The target is D-ribose pyranase from Aeromonas salmonicida.

Target sequence: MKRGVLLNAPLSALVAQMGHTDEITVCDAGLPIPAGPERIDLALMAGTPNLQTVLKALLTDLVVEKVIMASEIKLISPDTHQALLDQIETHSLEQGKPIAIEYCLHEEFKTRSRQSKAIVRSGEITPYANLILCAGVAF

Starting binder sequence: SLAREREMEAAYKQILAELKKNHPDLAGRVSDEQIKQLFRILFGDQYPGDSPVDPKELYKKFVISLSSVADTLENGLAQ

Backbone model:
């Protein structure tokens, strides 16, 4: 079997193909997914897998230089927002490079997600629990 | 600082008044407390000491964001 945390075949291929500044959107169950990006639907049922589980799997093999979130998460889902900040900080320490955190309006987030290489759908049911990951370089 | 807080409060009150005049139905869909919290989230770090942002652009962004919040509070997930 494949070694490591990330076992999912389409996610493994996606991470292996990521170049510097390429973007991946990881979204909740309700985010409108536009045509263009590869749709990777991991949602099994409401809540499963949650956003943080999907993010953990992706981050194990990915250098991230920036994360984009919708500003509205701070108002509507503050506990989830803080949990995501903690997870991002843990990854920043593990990869040995800082991760910039950028906020935009949810409507701007949806427009930006059209540029993603792929959009990974989770079963997350918390409002505004979406991220865009901007790939860095390992060297 | 107290000066920065007063400028923020004055800017908030002006935007709230404009919202209630021009988008009264939207203003009625959320509490005044949530409207104020959203204003501080979107603009608290930018006003007044950051790069100046056009007040018309601030208002447009505020209405867009508040509409998304109001829809989410009614529907459960952000669309």
């Amino acid at each position: 079997m494949k070694r490591g945390v990330l076992l999912n075949a389409p996610l493994s291929a996606l991470v292996a193909q990521m170049g510097h500044t390429d973007e991946i959107t990881v979204c909740d169950a309700g985010l409108p997914i536009p045509a263009g990006p590869e749709r990777i639907d991991l949602a099994l049922m409401a809540g499963t897998p949650n956003l943080q589980t999907v993010l953990k799997a992706l981050l194990t093999d990915l250098v991230v230089e920036k994360v984009i979130m919708a500003s509205e998460i701070k108002l509507i889902s503050p506990d989830t927002h803080q949990a995501l900040l903690d997870q991002i900080e843990t990854h920043s320490l593990e990869q040995g490079k800082p991760i910039a955190i950028e906020y935009c309006l949810h409507e701007e987030f949806k427009t930006r997600s059209r540029q993603s290489k792929a959009i990974v759908r989770s079963g997350e049911i918390t409002p505004y629990a979406n991220l865009i990951l901007c790939a860095g370089v390992a060297f | 600082s107290l000066a920065r807080e007063r400028e923020m409060e004055a800017a908030y009150k002006q935007i709230l008044a404009e919202l209630k005049k021009n988008h009264p139905d939207l203003a009625g869909r959320v509490s005044d407390e949530q409207i104020k919290q959203l204003f501080r989230i979107l603009f608290g770090d930018q006003y007044p000491g950051d790069s100046p942002v056009d007040p018309k652009e601030l208002y447009k962004k505020f209405v867009i964001s508040l509409s998304s919040v109001a829809d989410t509070l009614e529907n459960g997930l952000a669309q």

All structures and binding effects here are computed, not measured, and may be mistaken.

Round 1 makes the mutation G28A in the starting binder, which on this prediction would leave binding about the same. The position lies in helix 2, where neither glycine nor alanine keeps in contact with the target. Alanine generally suits a helix better, but that brings no evident benefit here, and the starting design remains the running best.

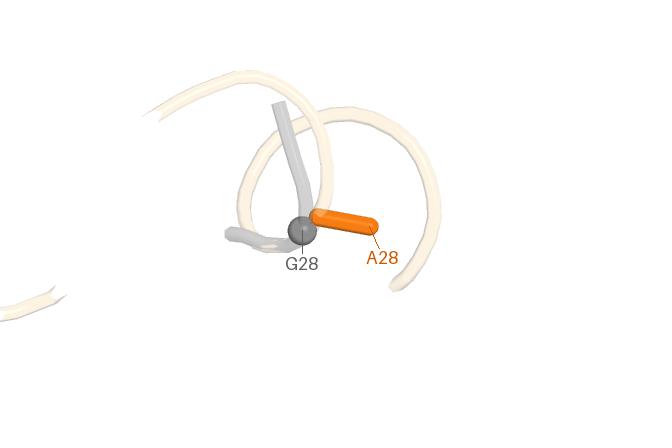
G28A is shown with the old side chain in gray and the new in orange; target residues, blue in the close-ups, are too distant to appear here. These views use one predicted model apiece and draw its polar contacts as dashes; the discussion ignores those that don't recur across predictions.

In round 2, what S65Y produces is much weaker predicted binding. The binder's S65, in helix 4, hydrogen-bonds to target E72. Tyrosine keeps that bond and also presses against target E72 and L105. Meanwhile helix 3 shifts its contacts: binder D45 reaches L105, but L42 loses it, and I41 loses target S71 and K74. The large ring probably crowds the neighboring helix, and the mutation is dropped.

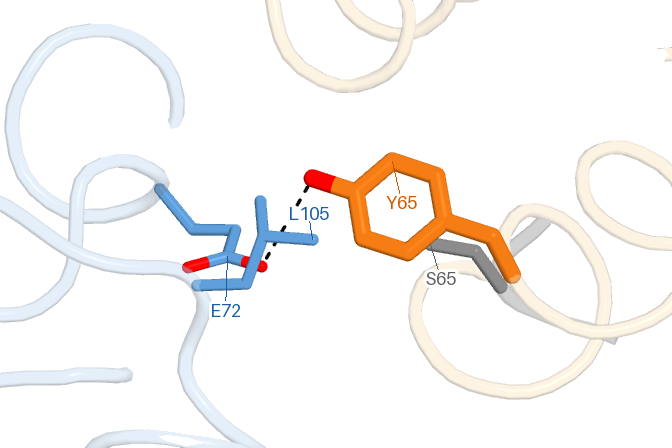
S65Y is shown with target E72 and L105, the old binder overlaid on the new pose.

Round 3 tries L38R, and this variant is predicted to bind far worse. Leucine in helix 3 rests against target L75, a pairing of two hydrophobic side chains. With arginine, the binder cannot be placed reliably on the target. A long, charged side chain is presumably a poor fit for this nonpolar patch, so L38 stays.

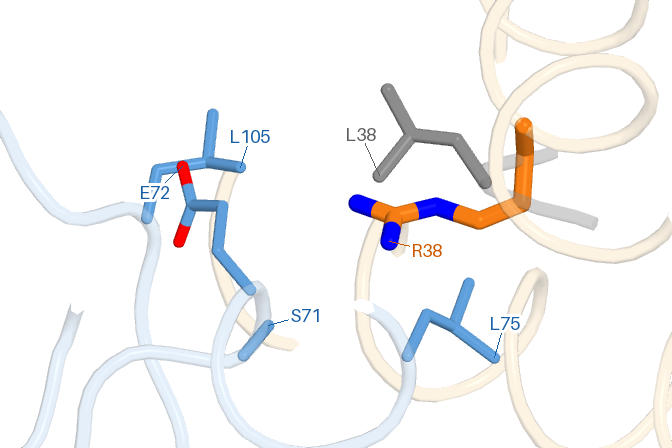
L38R is shown with target S71, E72, L75 and L105.

For round 4, our model suggests that L77H has little effect on recognition of the target. In the binder's C-terminal loop, leucine lies against target I125, whereas histidine only grazes target P127. The I125 contact appears to be dispensable, and the running best is unchanged.

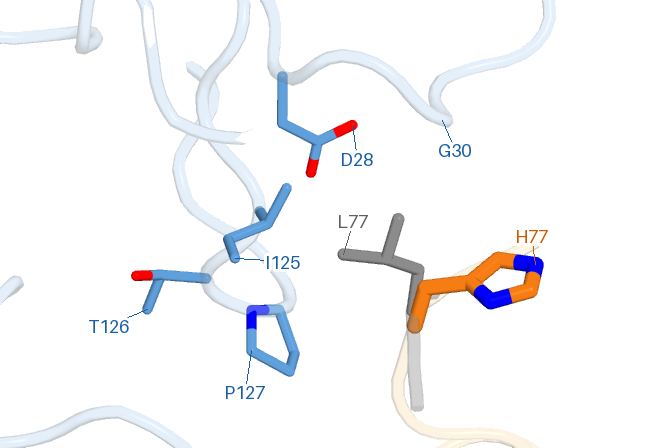
L77H is shown with target D28, G30, I125, T126 and P127.

Round 5 combines Q37L + G76I + L77Q, which on this prediction would make binding weaker. In helix 3, leucine meets target L75 just as glutamine did. In the loop, glycine skimmed target P127, and isoleucine manages only glancing contact with it and with target I76. Glutamine at 77 gives up target I125. Binder V69 also loses target L75, and A78 loses target H106 and Y128. Replacing a flexible glycine may have disturbed the loop, but no single mutation can be blamed, and none is kept.

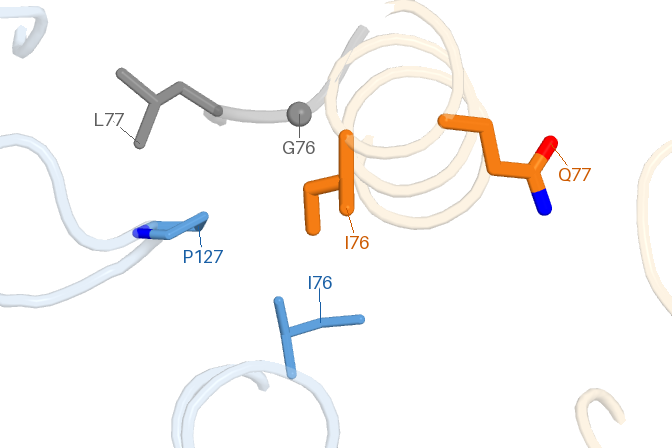
G76I + L77Q are shown with target I76 and P127, the old binder overlaid on the new pose.

In round 6, S65N produces much weaker predicted binding. Like tyrosine, asparagine retains the hydrogen bond to target E72 and adds packing against E72 and L105. Binder D45 gains contacts with target S71, K74 and Y103, but along helix 4, I64 parts from target E107 and S68 loses its hydrogen bonding to target Y128. Two quite different replacements now keep the E72 bond and still fare badly, which suggests that serine's small size is what matters. S65 is retained.

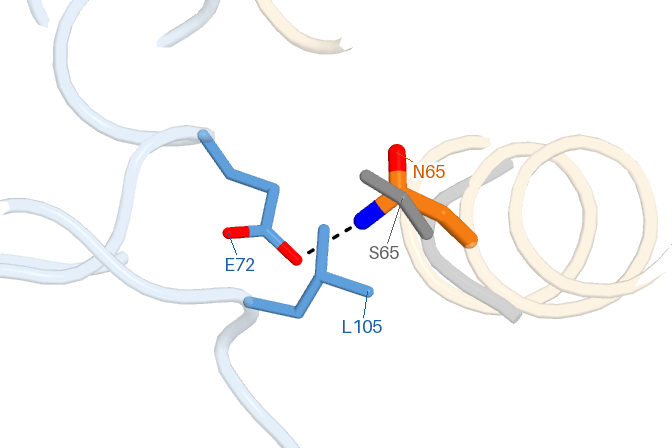
S65N is shown with target E72 and L105.

Round 7 tests K61L + S65D + G76L, a variant predicted to bind far worse. In the running best, K61 of helix 4 lies across target L105 and forms a salt bridge with target E108, S65 bonds to target E72, and G76 brushes target P127. The variant has no dependable bound arrangement to compare with these. Leucine cannot form the salt bridge, and aspartate would set a negative charge beside E72. Either could contribute, as could the loop change, and all are discarded.

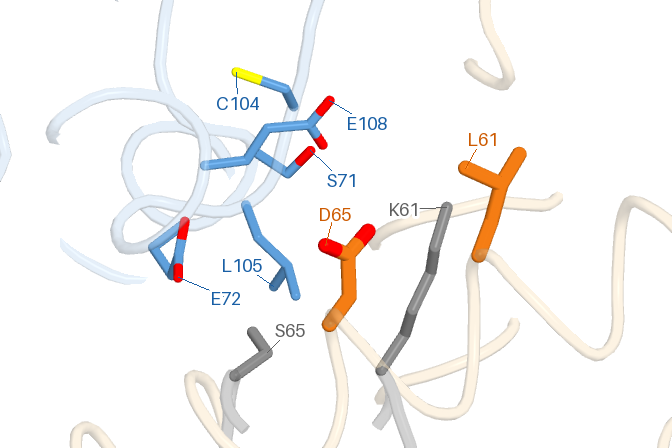
K61L + S65D are shown with target S71, E72, C104, L105 and E108.

For round 8, our model suggests that S68L enhances recognition of the target. Serine in helix 4 hydrogen-bonds to target Y128, including through the backbone. Leucine instead nestles against the rings of target H106 and Y128, and the backbone bond between binder V69 and Y128 disappears too. In helix 3, binder D45 gains a hydrogen bond to target S71, a salt bridge with K74 and contact with Y103. The new packing and these D45 interactions plausibly outweigh the lost bonds. The S68L variant becomes the running best.

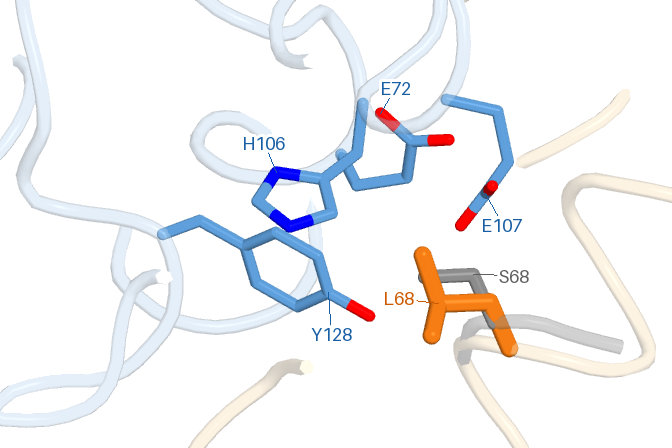
S68L is shown with target E72, H106, E107 and Y128.

Round 9 introduces K61D, which on this prediction would make binding much weaker. Aspartate still touches target L105, but the salt bridge to target E108 is gone, and like charges now lie near each other. Binder D45 also loses its hold on target S71, K74 and Y103. Together with round 7, this points to a need for positive charge at 61, and lysine stays.

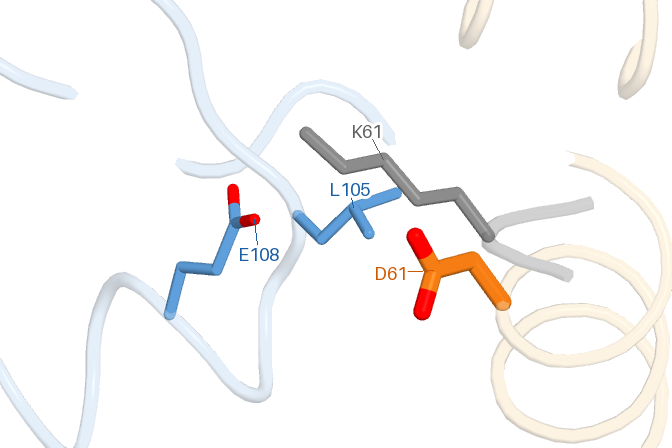
K61D is shown with target L105 and E108.

In round 10, L77M leaves predicted binding essentially unaltered. Methionine preserves leucine's contact with target I125, and its longer, flexible chain also reaches target D28. The extra contact brings no clear advantage, so the running best keeps leucine.

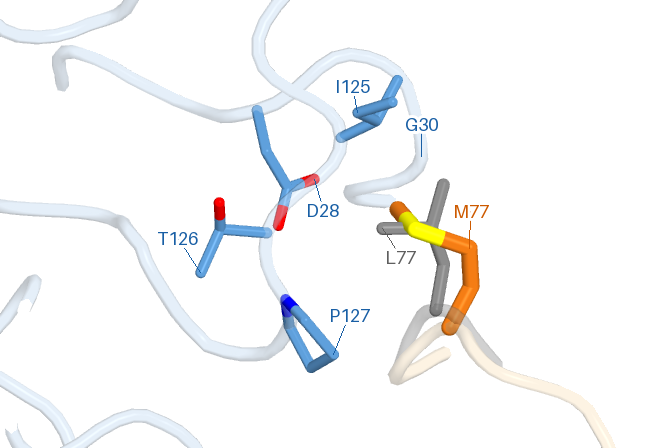
L77M is shown with target D28, G30, I125, T126 and P127.

Round 11 brings T72S + L73E + G76Y, and the resulting interface is predicted to bind worse. At binder position 72 in helix 4, serine keeps threonine's hydrogen bond and contact with target Y128 but, lacking the methyl group, misses target P127. Binder L73 sat against target I76, which glutamate scarcely reaches. Tyrosine at 76 finds target I125, where glycine only skimmed P127. Thinner hydrophobic packing along helix 4 is a likely cost, though the mutations are not tested separately. The set is not adopted.

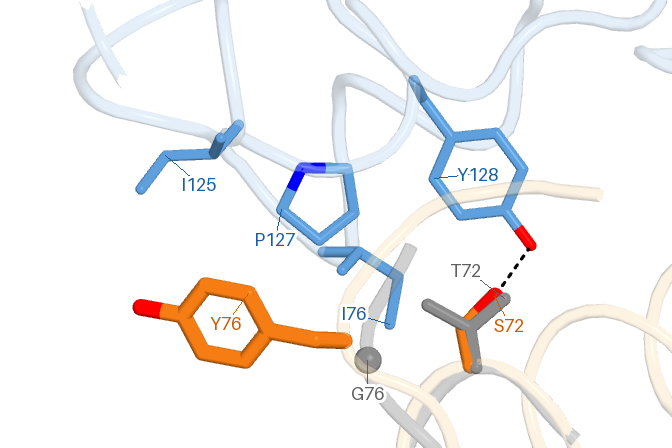
T72S + G76Y are shown with target I76, I125, P127 and Y128.

For round 12, our model suggests that L77A hardly affects recognition of the target. Alanine is too short to maintain leucine's contact with target I125 and finds no other partner. This strengthens the inference that the side chain at 77 contributes little, and the running best stands.

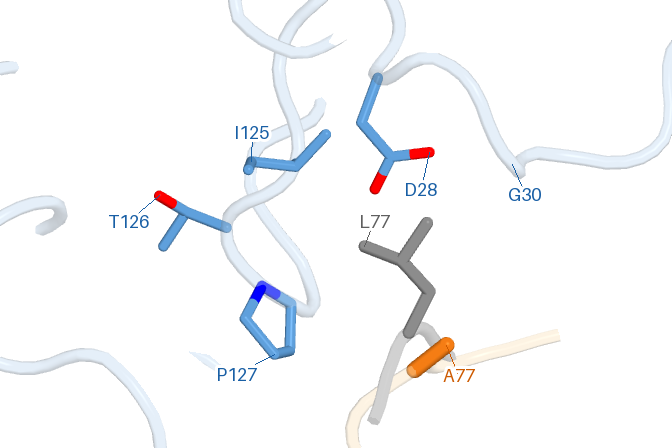
L77A is shown with target D28, G30, I125, T126 and P127.

Round 13 makes A78P, which on this prediction would make no real difference to binding. Alanine in the binder's loop touches target H106 and Y128, and proline keeps both while adding target P127. Binder L77 also reaches P127, and Q79 gains a backbone hydrogen bond to H106. The loop seems to accommodate the rigid ring, but the added contacts do not translate into a gain, and A78 remains.

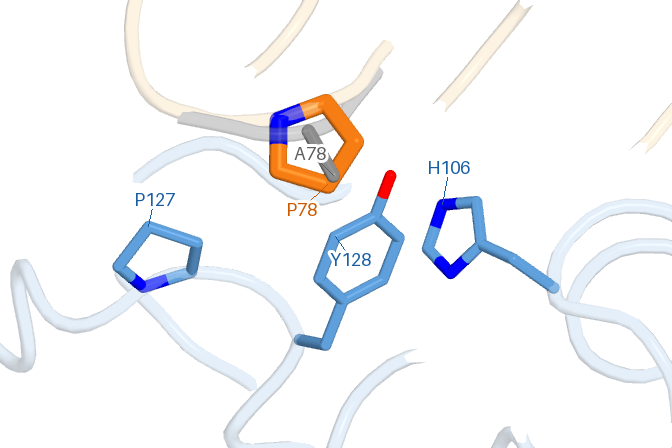
A78P is shown with target H106, P127 and Y128.

In round 14, what L77I produces is nearly unchanged predicted binding. Isoleucine is as hydrophobic as leucine but branches nearer the backbone, and it makes no lasting contact with target I125 or any other target residue. As with alanine, the loss is tolerated, and the running best stays as it is.

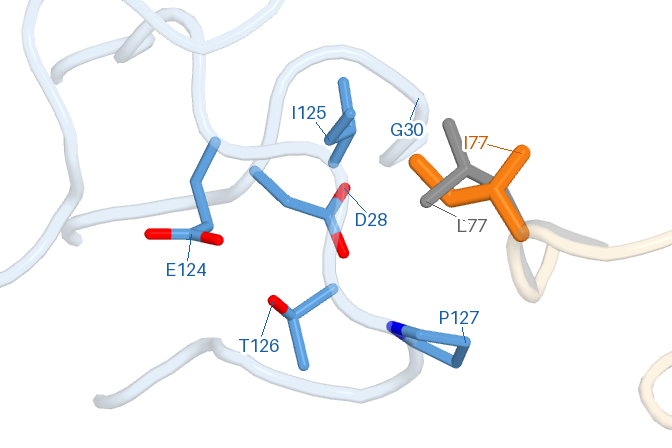
L77I is shown with target D28, G30, E124, I125, T126 and P127.

Round 15 tries I41W, and this variant is predicted to bind far worse. Isoleucine in helix 3 fits against target S71, K74 and L75. Tryptophan keeps K74 and L75 but loses S71, while binder Q37 comes away from L75 and I64 from target E107. With contacts lost on both binder helices, the bulky ring probably prevents them from seating closely. I41 is kept.

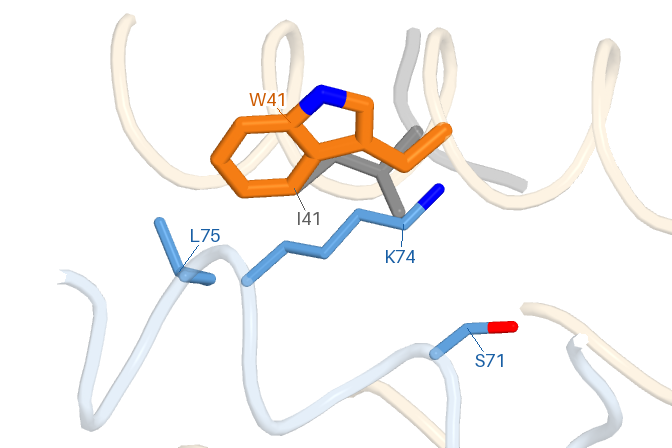
I41W is shown with target S71, K74 and L75.

For round 16, our model suggests that G44Y + L68S + L77M enhances recognition of the target. Position 44, in helix 3, has no sustained target contact as either glycine or tyrosine. Restoring serine at 68 trades leucine's packing against target H106 and Y128 for hydrogen bonding to Y128, and binder V69 regains its backbone bond there. Methionine at 77 adds target D28 to the I125 contact, and binder I64 now reaches target L105.

The contacts do not fully explain the gain, since L77M alone was neutral and serine at 68 earlier did worse than leucine. Replacing a glycine may steady helix 3, but G44Y is never tested alone, so the credit belongs to the combination. All three mutations carry into the new running best.

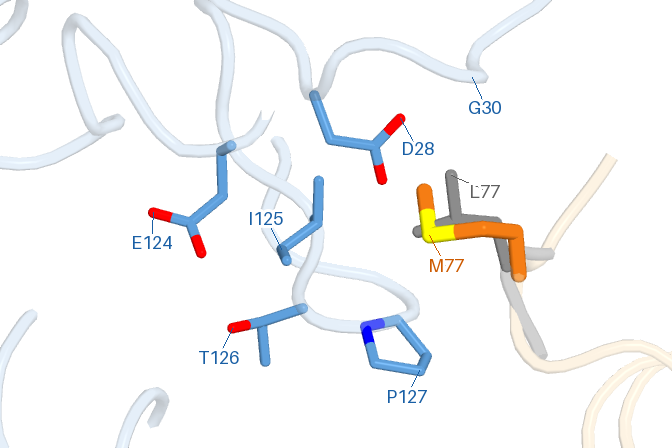
L77M is shown with target D28, G30, E124, I125, T126 and P127.

Round 17 returns to A78P in this new background, and on this prediction binding would be about the same. Proline again adds target P127 to alanine's contacts with H106 and Y128, and binder M77 reaches P127 as well. Extra contact with P127 seems to be worth little in either setting, so alanine stays.

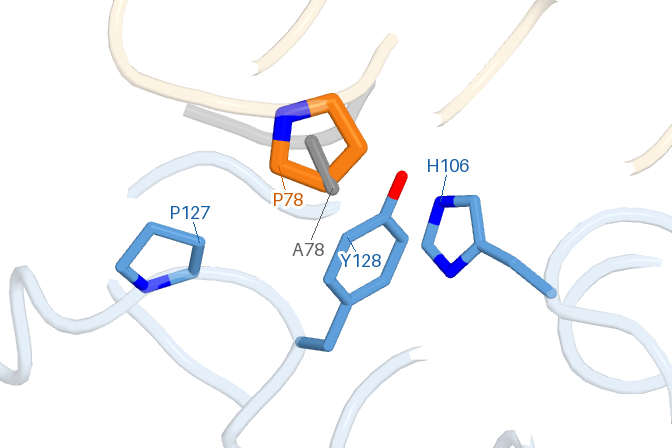
A78P is shown with target H106, P127 and Y128.

In round 18, L38A + D45P + Q79H produces much weaker predicted binding. Alanine at 38 retains only a trace of leucine's contact with target L75. Proline at 45 gives up aspartate's interactions with target S71, K74 and Y103, and may distort helix 3. At the binder's C-terminus, histidine keeps glutamine's backbone hydrogen bond to target K110 but loses the one to H106.

The surrounding contacts rearrange too. Binder L42 gains target S71 and E72, and Y47 gains K74, while I41 loses S71, I64 loses L105 and S65 no longer presses against E72. The helix 3 changes are plausible causes, but their shares cannot be separated, and the set is rejected.

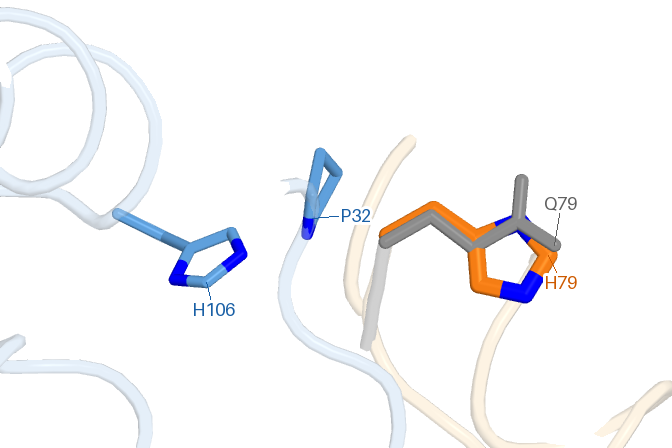
Q79H is shown with target P32 and H106.

The best design overall is that of round 16. Because position 68 has returned to serine, it differs from the start only by G44Y + L77M. It is predicted to bind far better than the starting binder, and its interface is modelled with confidence.

Final binder sequence: SLAREREMEAAYKQILAELKKNHPDLAGRVSDEQIKQLFRILFYDQYPGDSPVDPKELYKKFVISLSSVADTLENGMAQ

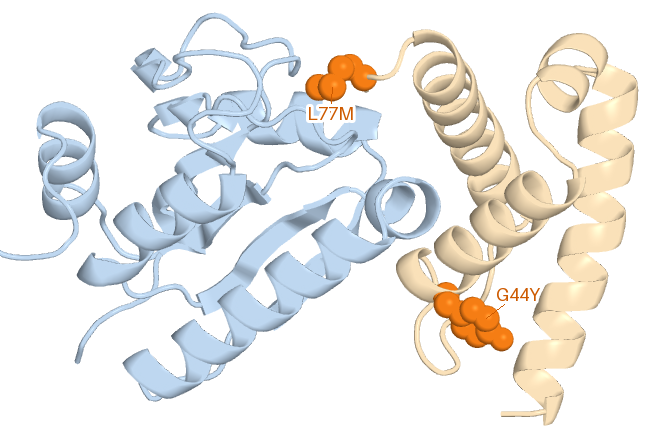
The final complex is shown with the target in pale blue, the binder in pale orange and the side chains that differ from the start as orange spheres.

The predictions favor a binder that lays helices 3 and 4 closely against the target. Around target L75, I76 and L105, they favor medium-sized hydrophobic side chains, supplied by binder L38, I41, L42, I64, V69 and L73, although several of these are never varied alone. Complementary charges accompany this packing, with binder K61 paired to target E108 and binder D45 to target K74. Position 65 does best as a small serine bonded to target E72. Target Y128 is held by binder T72 and by position 68, where hydrogen-bonding serine and hydrophobic leucine each appear in an improved design.

The predictions also favor keeping Y44 and M77 together, even though Y44 makes no steady target contact and position 77 tolerates varied side chains. Added contacts at 77 or 78 bring little by themselves. The changes to avoid are arginine at 38, tryptophan at 41, a negative charge at 61 and larger residues at 65. Proline at 45 and replacements for binder G76 also call for caution, though they appear only in combinations.